Glutaredoxins are small redox proteins, and the site on this bacterial one posed a problem of mixed chemistry. A binder had to cover a helix bearing tyrosine, leucine and valine while accommodating the aspartate and lysine among them, with more acidic side chains close by.

Target sequence: MKVNVIGSHLCTDTLYALVKLKDKKIEVEFEDISSSFPSLKAFLKARENNPIYNNVKKNGGIGIPFFTLEDGTRTFELDEVLKKIMED

Starting nanobody (VHH): QVQLVESGGGVVQAGGSLRLSCAASGSIFGIVIMAWYRQAPGNVRRLVAAIRVSSGRTNYEDSVRGRFTISRDNAENTVSLQMNSLKPEDTAIYYCNVEQLSPSGTEVYSSWGQGTQVTVSS

In silico complex, binder last:
Amino acid sequence: MKVNVIGSHLCTDTLYALVKLKDKKIEVEFEDISSSFPSLKAFLKARENNPIYNNVKKNGGIGIPFFTLEDGTRTFELDEVLKKIMED
Amino acid sequence: QVQLVESGGGVVQAGGSLRLSCAASGSIFGIVIMAWYRQAPGNVRRLVAAIRVSSGRTNYEDSVRGRFTISRDNAENTVSLQMNSLKPEDTAIYYCNVEQLSPSGTEVYSSWGQGTQVTVSS
């Protein structure tokens, strides 16, 4: 299973997620918005166009980490990702 | 790693309230999640409530939602659990838990308190 993580190496929640996903027989793709303008631009475009970010924008948050799985799951919740991995 | 000191357990009648407190000290850098778990006799230890340090977002077991409130004091590195409308099925040993990144950001440390007994009599 492949998991895409949009986050930042400056974000404690992102680093925590990356550690918890390590050693889960999964391929993790980390898109670091603090290290790459293409990653940052893609994140900003997604954040503007996706309703899942509505509460984040309302509350003034960044919206990271954000997870996308191959089955189409898109979530801010690491626990949801971990549950899906264990079902495989 | 952190050291966790729990307080506030005890015996209370059904319908009553208790407030648990857990203070984290020592190596407090990188704390990500502070949580309360409970273990009733013959059962596994289960999550009751958790709070994310960075955002203040909370998560609750369904059976306690609306009755229990987890909160955190940033200045003191203390997490509390306000338990209202207590029921006999809330009887358990309650454990404080902290998950913490290593200084390098490459490992997670999980730390536990010694537990505090909560007994709800009918």

All structures and outcomes here were predicted by a model, and experiments might show different binding effects. Numbering runs sequentially along each chain rather than following an antibody scheme.

At the start, Val32 and Ile33 of the nanobody's CDR1 lay against target Tyr16, and Ser54 of CDR2 hydrogen-bonded to target Asp13. In CDR3, Glu99 made a hydrogen bond to the target's Tyr16 and a salt bridge to its Lys20, Leu101 covered its Thr12 and Leu15, and Val108 covered its Tyr16 and Val19. Every mutation was made in the nanobody, on the best design so far, called the baseline.

Ile33Arg, in CDR1, was computed to be favorable and became the baseline. Arginine kept the packing against target Tyr16. Elsewhere, binder Asn59 gained a hydrogen bond to target Asp79 and binder Glu99 settled against Tyr16, while binder Ser54 lost its bond to Asp13. A long side chain with a positive tip plausibly suited an aromatic ring with acidic neighbors.

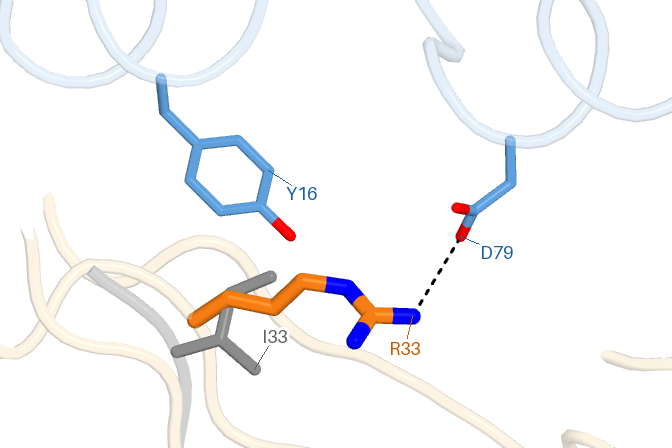
Ile33Arg near target Tyr16 and Asp79, with the old side chain in gray, the new one in orange and target residues in blue. Each close-up shows one of several predicted models, with close polar atoms joined by dashes; the text follows the consensus of the predictions, so the two can differ.

With Leu101Val, predicted affinity was lower. The shorter CDR3 side chain touched the target's Leu15 and Tyr16 but no longer its Thr12. Binder Val32 picked up Thr12 and Ser54 regained its hydrogen bond, but these apparently did not make up for leucine's reach.

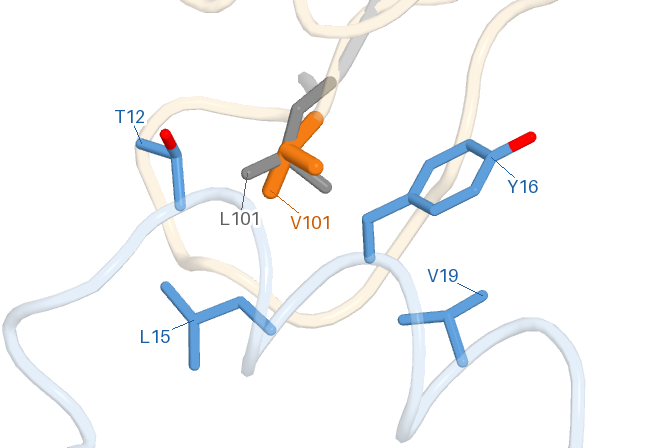
Leu101Val with target Thr12, Leu15, Tyr16 and Val19.

The double mutant Val32Ile/Arg52Ile was a better predicted binder and was carried forward. Ile32 extended the CDR1 packing from target Tyr16 to Thr12, whereas Ile52 in CDR2 only grazed target Asp13, against which arginine had rested. Binder Ser54 recovered its bond to Asp13, and binder Val108 added contact with target Lys20. Neither mutation was tested alone, so the gain belonged to the pair.

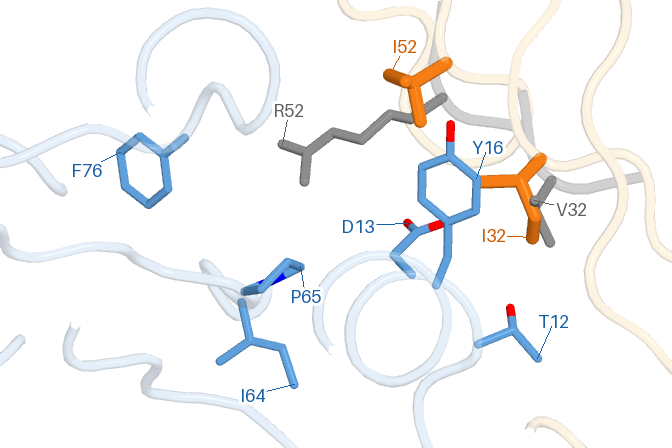
Val32Ile/Arg52Ile with nearby target residues, including Thr12, Asp13 and Tyr16.

The predicted effect of Ser54Glu was negative. Glutamate traded serine's hydrogen bond to target Asp13 for one to Thr12 and brought its own negative charge close to the aspartate. Repulsion probably outweighed the new bond.

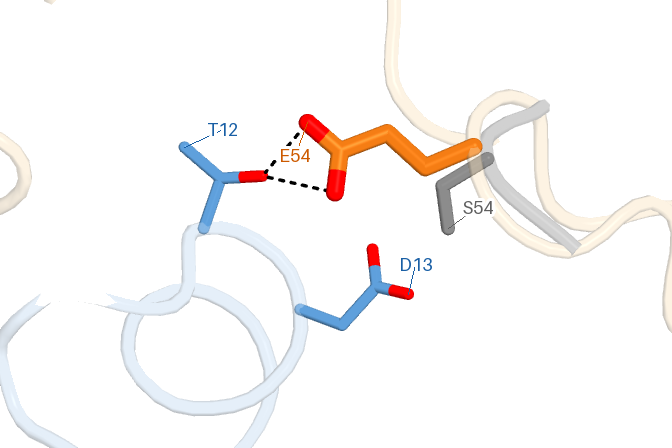
Ser54Glu beside target Thr12 and Asp13.

Leu101Phe was computed to be strongly unfavorable. In the baseline, leucine fitted against the target's Thr12, Leu15 and Tyr16, but the mutant could not be placed reliably on the target. Together with the valine result, this suggested that size and shape mattered here as well as hydrophobicity.

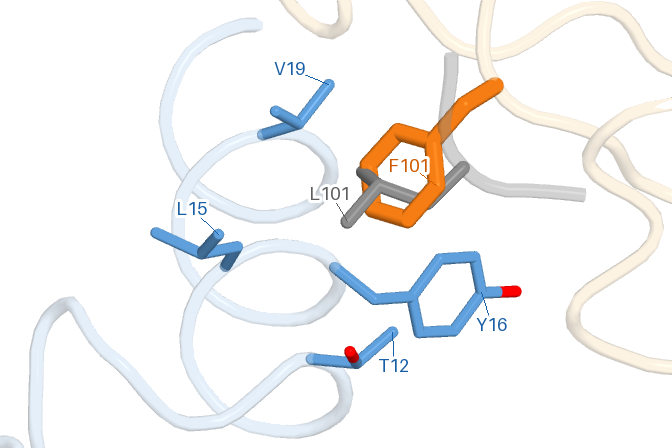
Leu101Phe with target Thr12, Leu15, Tyr16 and Val19.

Val108Leu gave a much poorer predicted binder, with no dependable binding geometry. Valine had sat against the target's Tyr16, Val19 and Lys20, where an extra carbon and different branching may have been hard to fit.

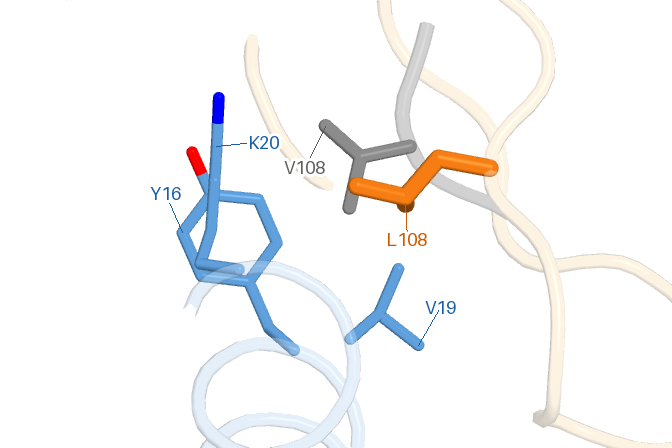
Val108Leu facing target Tyr16, Val19 and Lys20.

Predicted affinity was far lower for Glu107Arg, and the arrangement of the complex became uncertain. This CDR3 glutamate had only brushed target Val19, so its contacts did not explain the cost of reversing its charge.

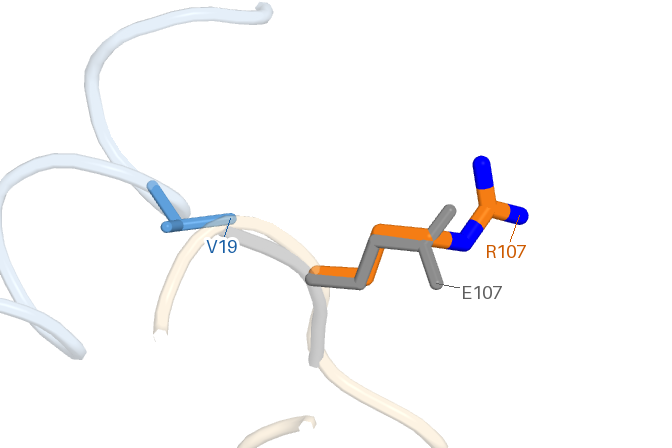
Glu107Arg near target Val19.

Ile52Leu left predicted affinity about the same and was not kept. Leucine skimmed the target's Asp13 and Tyr16, much as isoleucine had skimmed Asp13. Leu47 in the binder's framework gained contact with target Asp79, while Ser54 lost its hydrogen bond. Position 52 seemed peripheral enough to take either isomer.

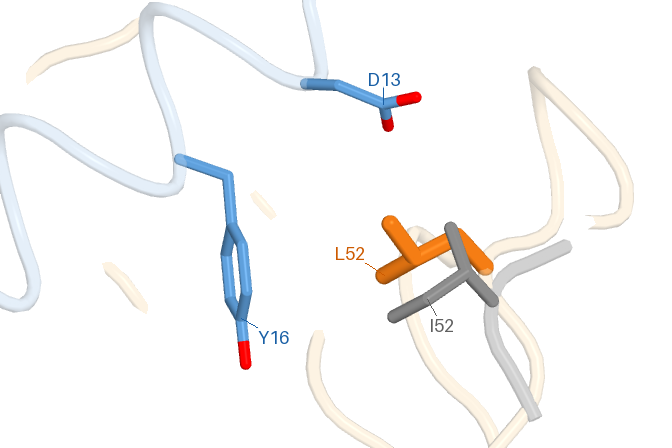
Ile52Leu near target Asp13 and Tyr16.

For Arg33Leu, the predicted effect was strongly negative. In the current baseline, Arg33 both lay against target Tyr16 and formed a salt bridge with target Asp79. Leucine could not supply that charge, which may be why no convincing complex emerged.

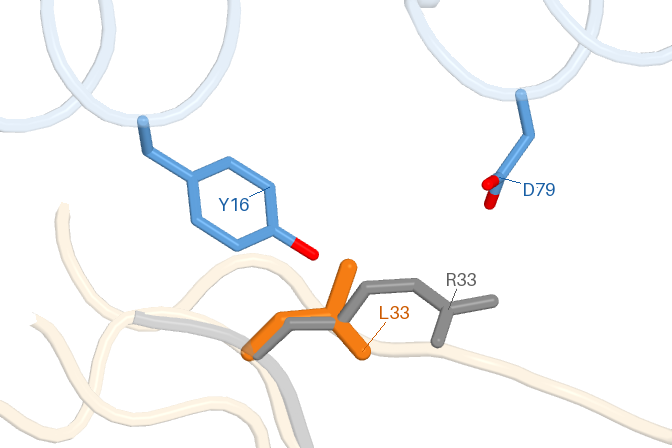
Arg33Leu laid onto the earlier design's pose, with target Tyr16 and Asp79.

Thr106Leu was computed to be roughly neutral, and the baseline stood. Both side chains made only glancing contact with target Val19, although binder Leu47 again reached Asp79. Added hydrophobicity at this edge of CDR3 apparently found little to cover.

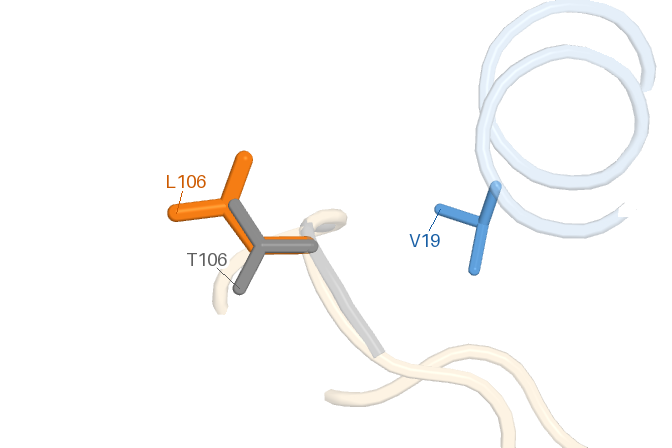
Thr106Leu near target Val19.

Arg57His/Val108Thr was a far poorer predicted binder. In CDR2, Arg57 had rested on the target's Phe76 and Glu77 and formed a salt bridge with the latter, whereas histidine made only a hydrogen bond to Glu77. Thr108 kept valine's contacts but put a hydroxyl on a largely nonpolar surface, and binder Arg33 came away from target Tyr16. Either mutation, or both, could have been responsible.

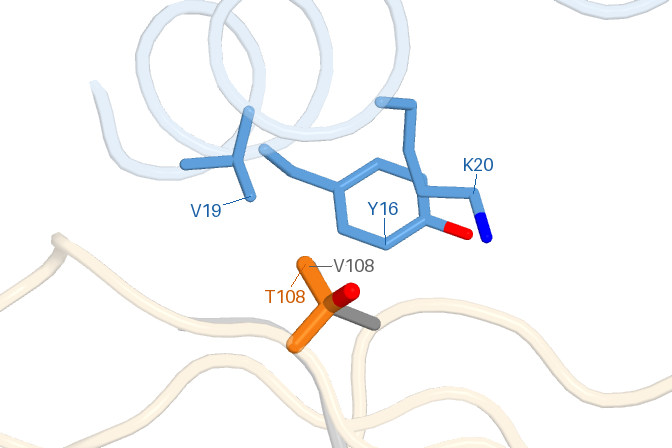
Val108Thr with target Tyr16, Val19 and Lys20.

The combination Ile32Leu/Arg57Ile was computed to be highly unfavorable and yielded no trustworthy model of the complex. It reshaped the side chain lying on the target's Thr12 and Tyr16 and removed the charge paired with its Glu77. The two effects could not be separated.

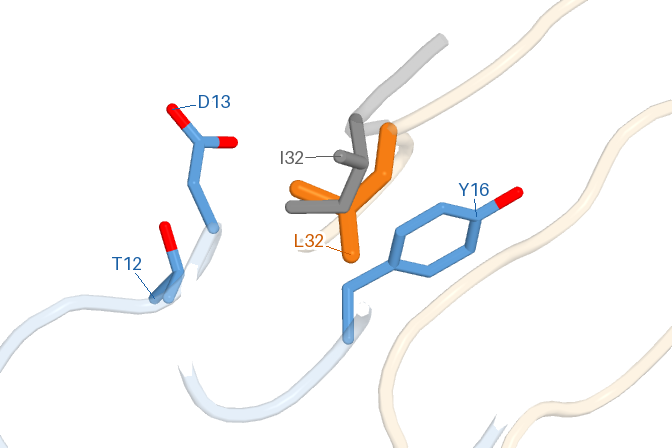
Ile32Leu with target Thr12, Asp13 and Tyr16.

Ile32Phe made predicted affinity much lower. The ring retained the target's Thr12 and Tyr16 and also reached Asp13, but binder Arg33 lost both its Tyr16 packing and its Asp79 salt bridge, and binder Val108 lost target Lys20. Extra bulk seemed to have displaced more valuable interactions.

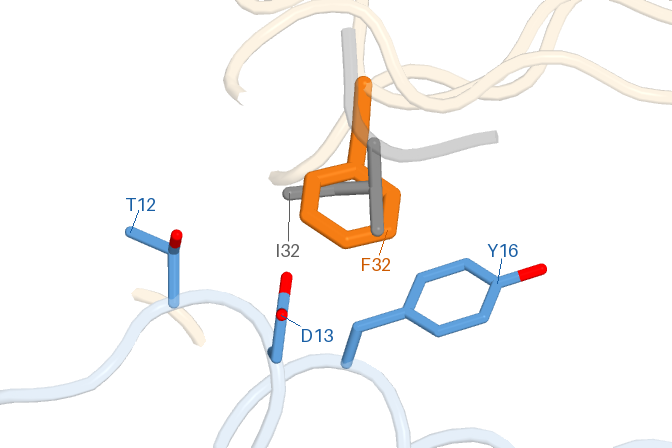
Ile32Phe against target Thr12, Asp13 and Tyr16.

Val108Trp had a large negative predicted effect, leaving the binding mode unresolved. As with leucine, the likely difficulty was fitting a larger side chain where valine met the target's Tyr16, Val19 and Lys20.

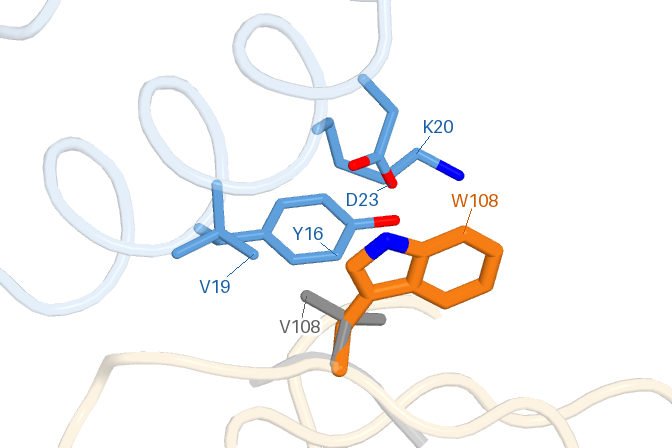
Val108Trp with target Tyr16, Val19, Lys20 and Asp23.

Arg33Val produced a much poorer predicted binder that could not be positioned with confidence. Short, uncharged valine had no way to span from target Tyr16 to Asp79 as arginine did.

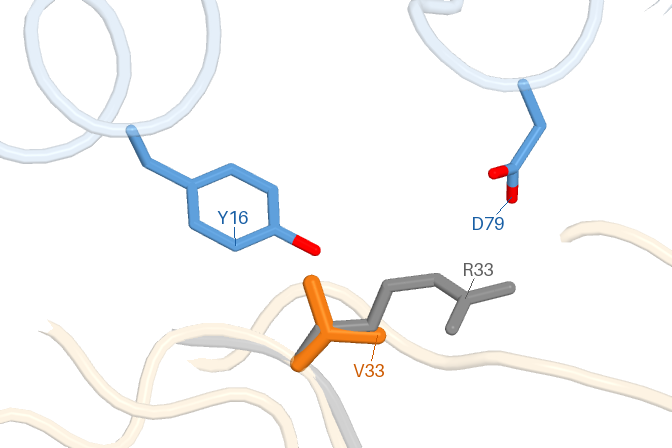
Arg33Val laid onto the earlier design's pose, with target Tyr16 and Asp79.

Arg33Ser was computed to be very unfavorable, also without a reliable complex. A small polar group was no substitute for arginine's contacts with the target's Tyr16 and Asp79. The leucine, valine and serine mutants together pointed to a need for length and positive charge.

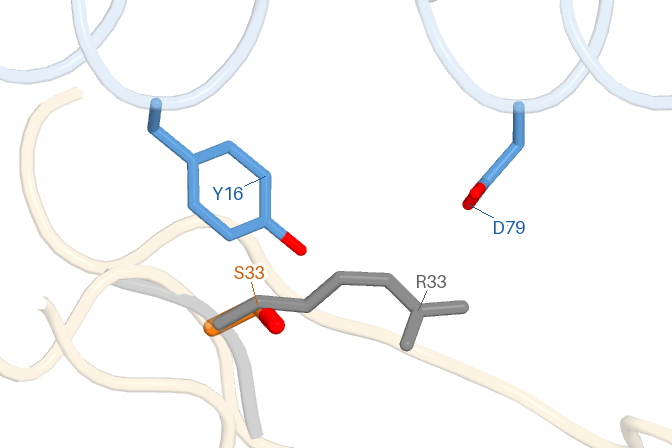
Arg33Ser laid onto the earlier design's pose, with target Tyr16 and Asp79.

With Glu99Arg, predicted affinity was far lower and no credible placement was found. Glutamate had packed against and hydrogen-bonded to target Tyr16 while pairing with target Lys20. Arginine presumably turned that attraction to the lysine into repulsion.

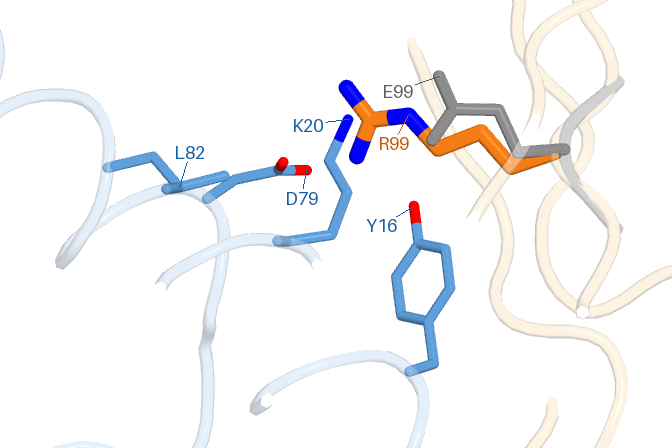
Glu99Arg laid onto the earlier design's pose, with target Tyr16, Lys20, Asp79 and Leu82.

The predicted effect of Asn59His, in CDR2, was positive, and the mutation was retained. Asparagine by then made only marginal contact with target Asp79, whereas histidine packed against it and hydrogen-bonded to target Glu77. Binder Arg57 lost its salt bridge to Glu77, but a ring able both to pack and to donate a hydrogen bond apparently more than compensated.

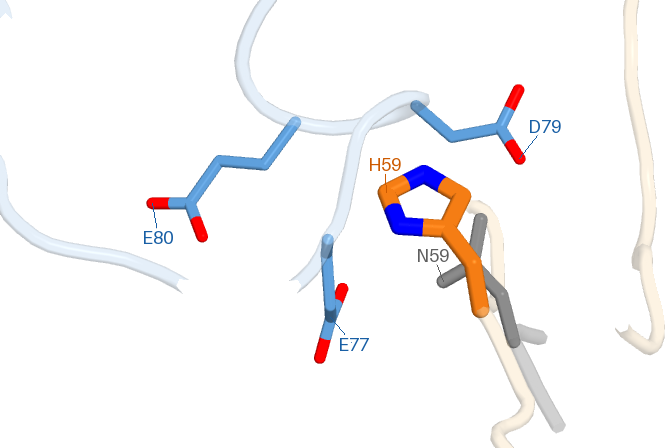
Asn59His with target Glu77, Asp79 and Glu80.

The best design overall carried Val32Ile/Ile33Arg/Arg52Ile/Asn59His. It was a far better predicted binder than the starting nanobody, and its interface was modelled with confidence.

Final sequence: QVQLVESGGGVVQAGGSLRLSCAASGSIFGIIRMAWYRQAPGNVRRLVAAIIVSSGRTHYEDSVRGRFTISRDNAENTVSLQMNSLKPEDTAIYYCNVEQLSPSGTEVYSSWGQGTQVTVSS

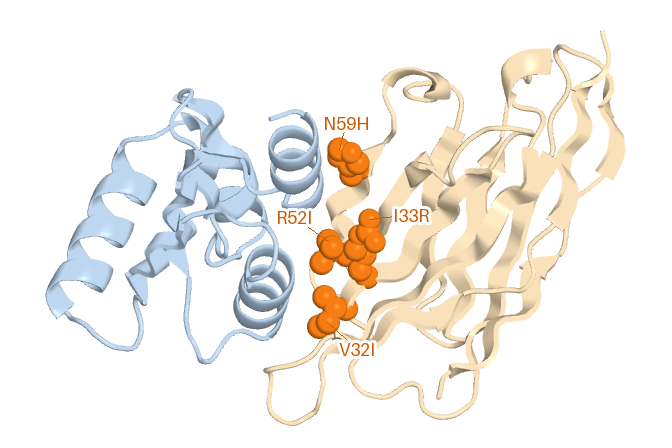
The whole final complex, with the target in pale blue, the binder in pale orange and side chains that differ from the start as orange spheres.

Overall, the predictions favored closely fitted aliphatic side chains around target Tyr16: leucine at binder position 101, valine at 108 and isoleucine at 32, the last introduced together with Ile52. They also favored complementary charges on either side, with binder Arg33 linking Tyr16 to target Asp79 and binder Glu99 linking it to target Lys20. Binder His59 suited the target's acidic Glu77 and Asp79, and a small neutral Ser54 suited its Asp13. In the final model, binder Arg57 on target Phe76, Leu47 on Asp79 and a salt bridge from framework Asp62 to target Lys83 completed the interface.

The predictions argued against aromatic bulk at binder positions 32, 101 and 108, even modest enlargement at 108, and shortening at 101. They also disfavored replacing Arg33 with a shorter neutral residue, placing an acid beside target Asp13, and reversing the charge of binder Glu99 or Glu107. Positions 52 and 106 each tolerated leucine without predicted gain.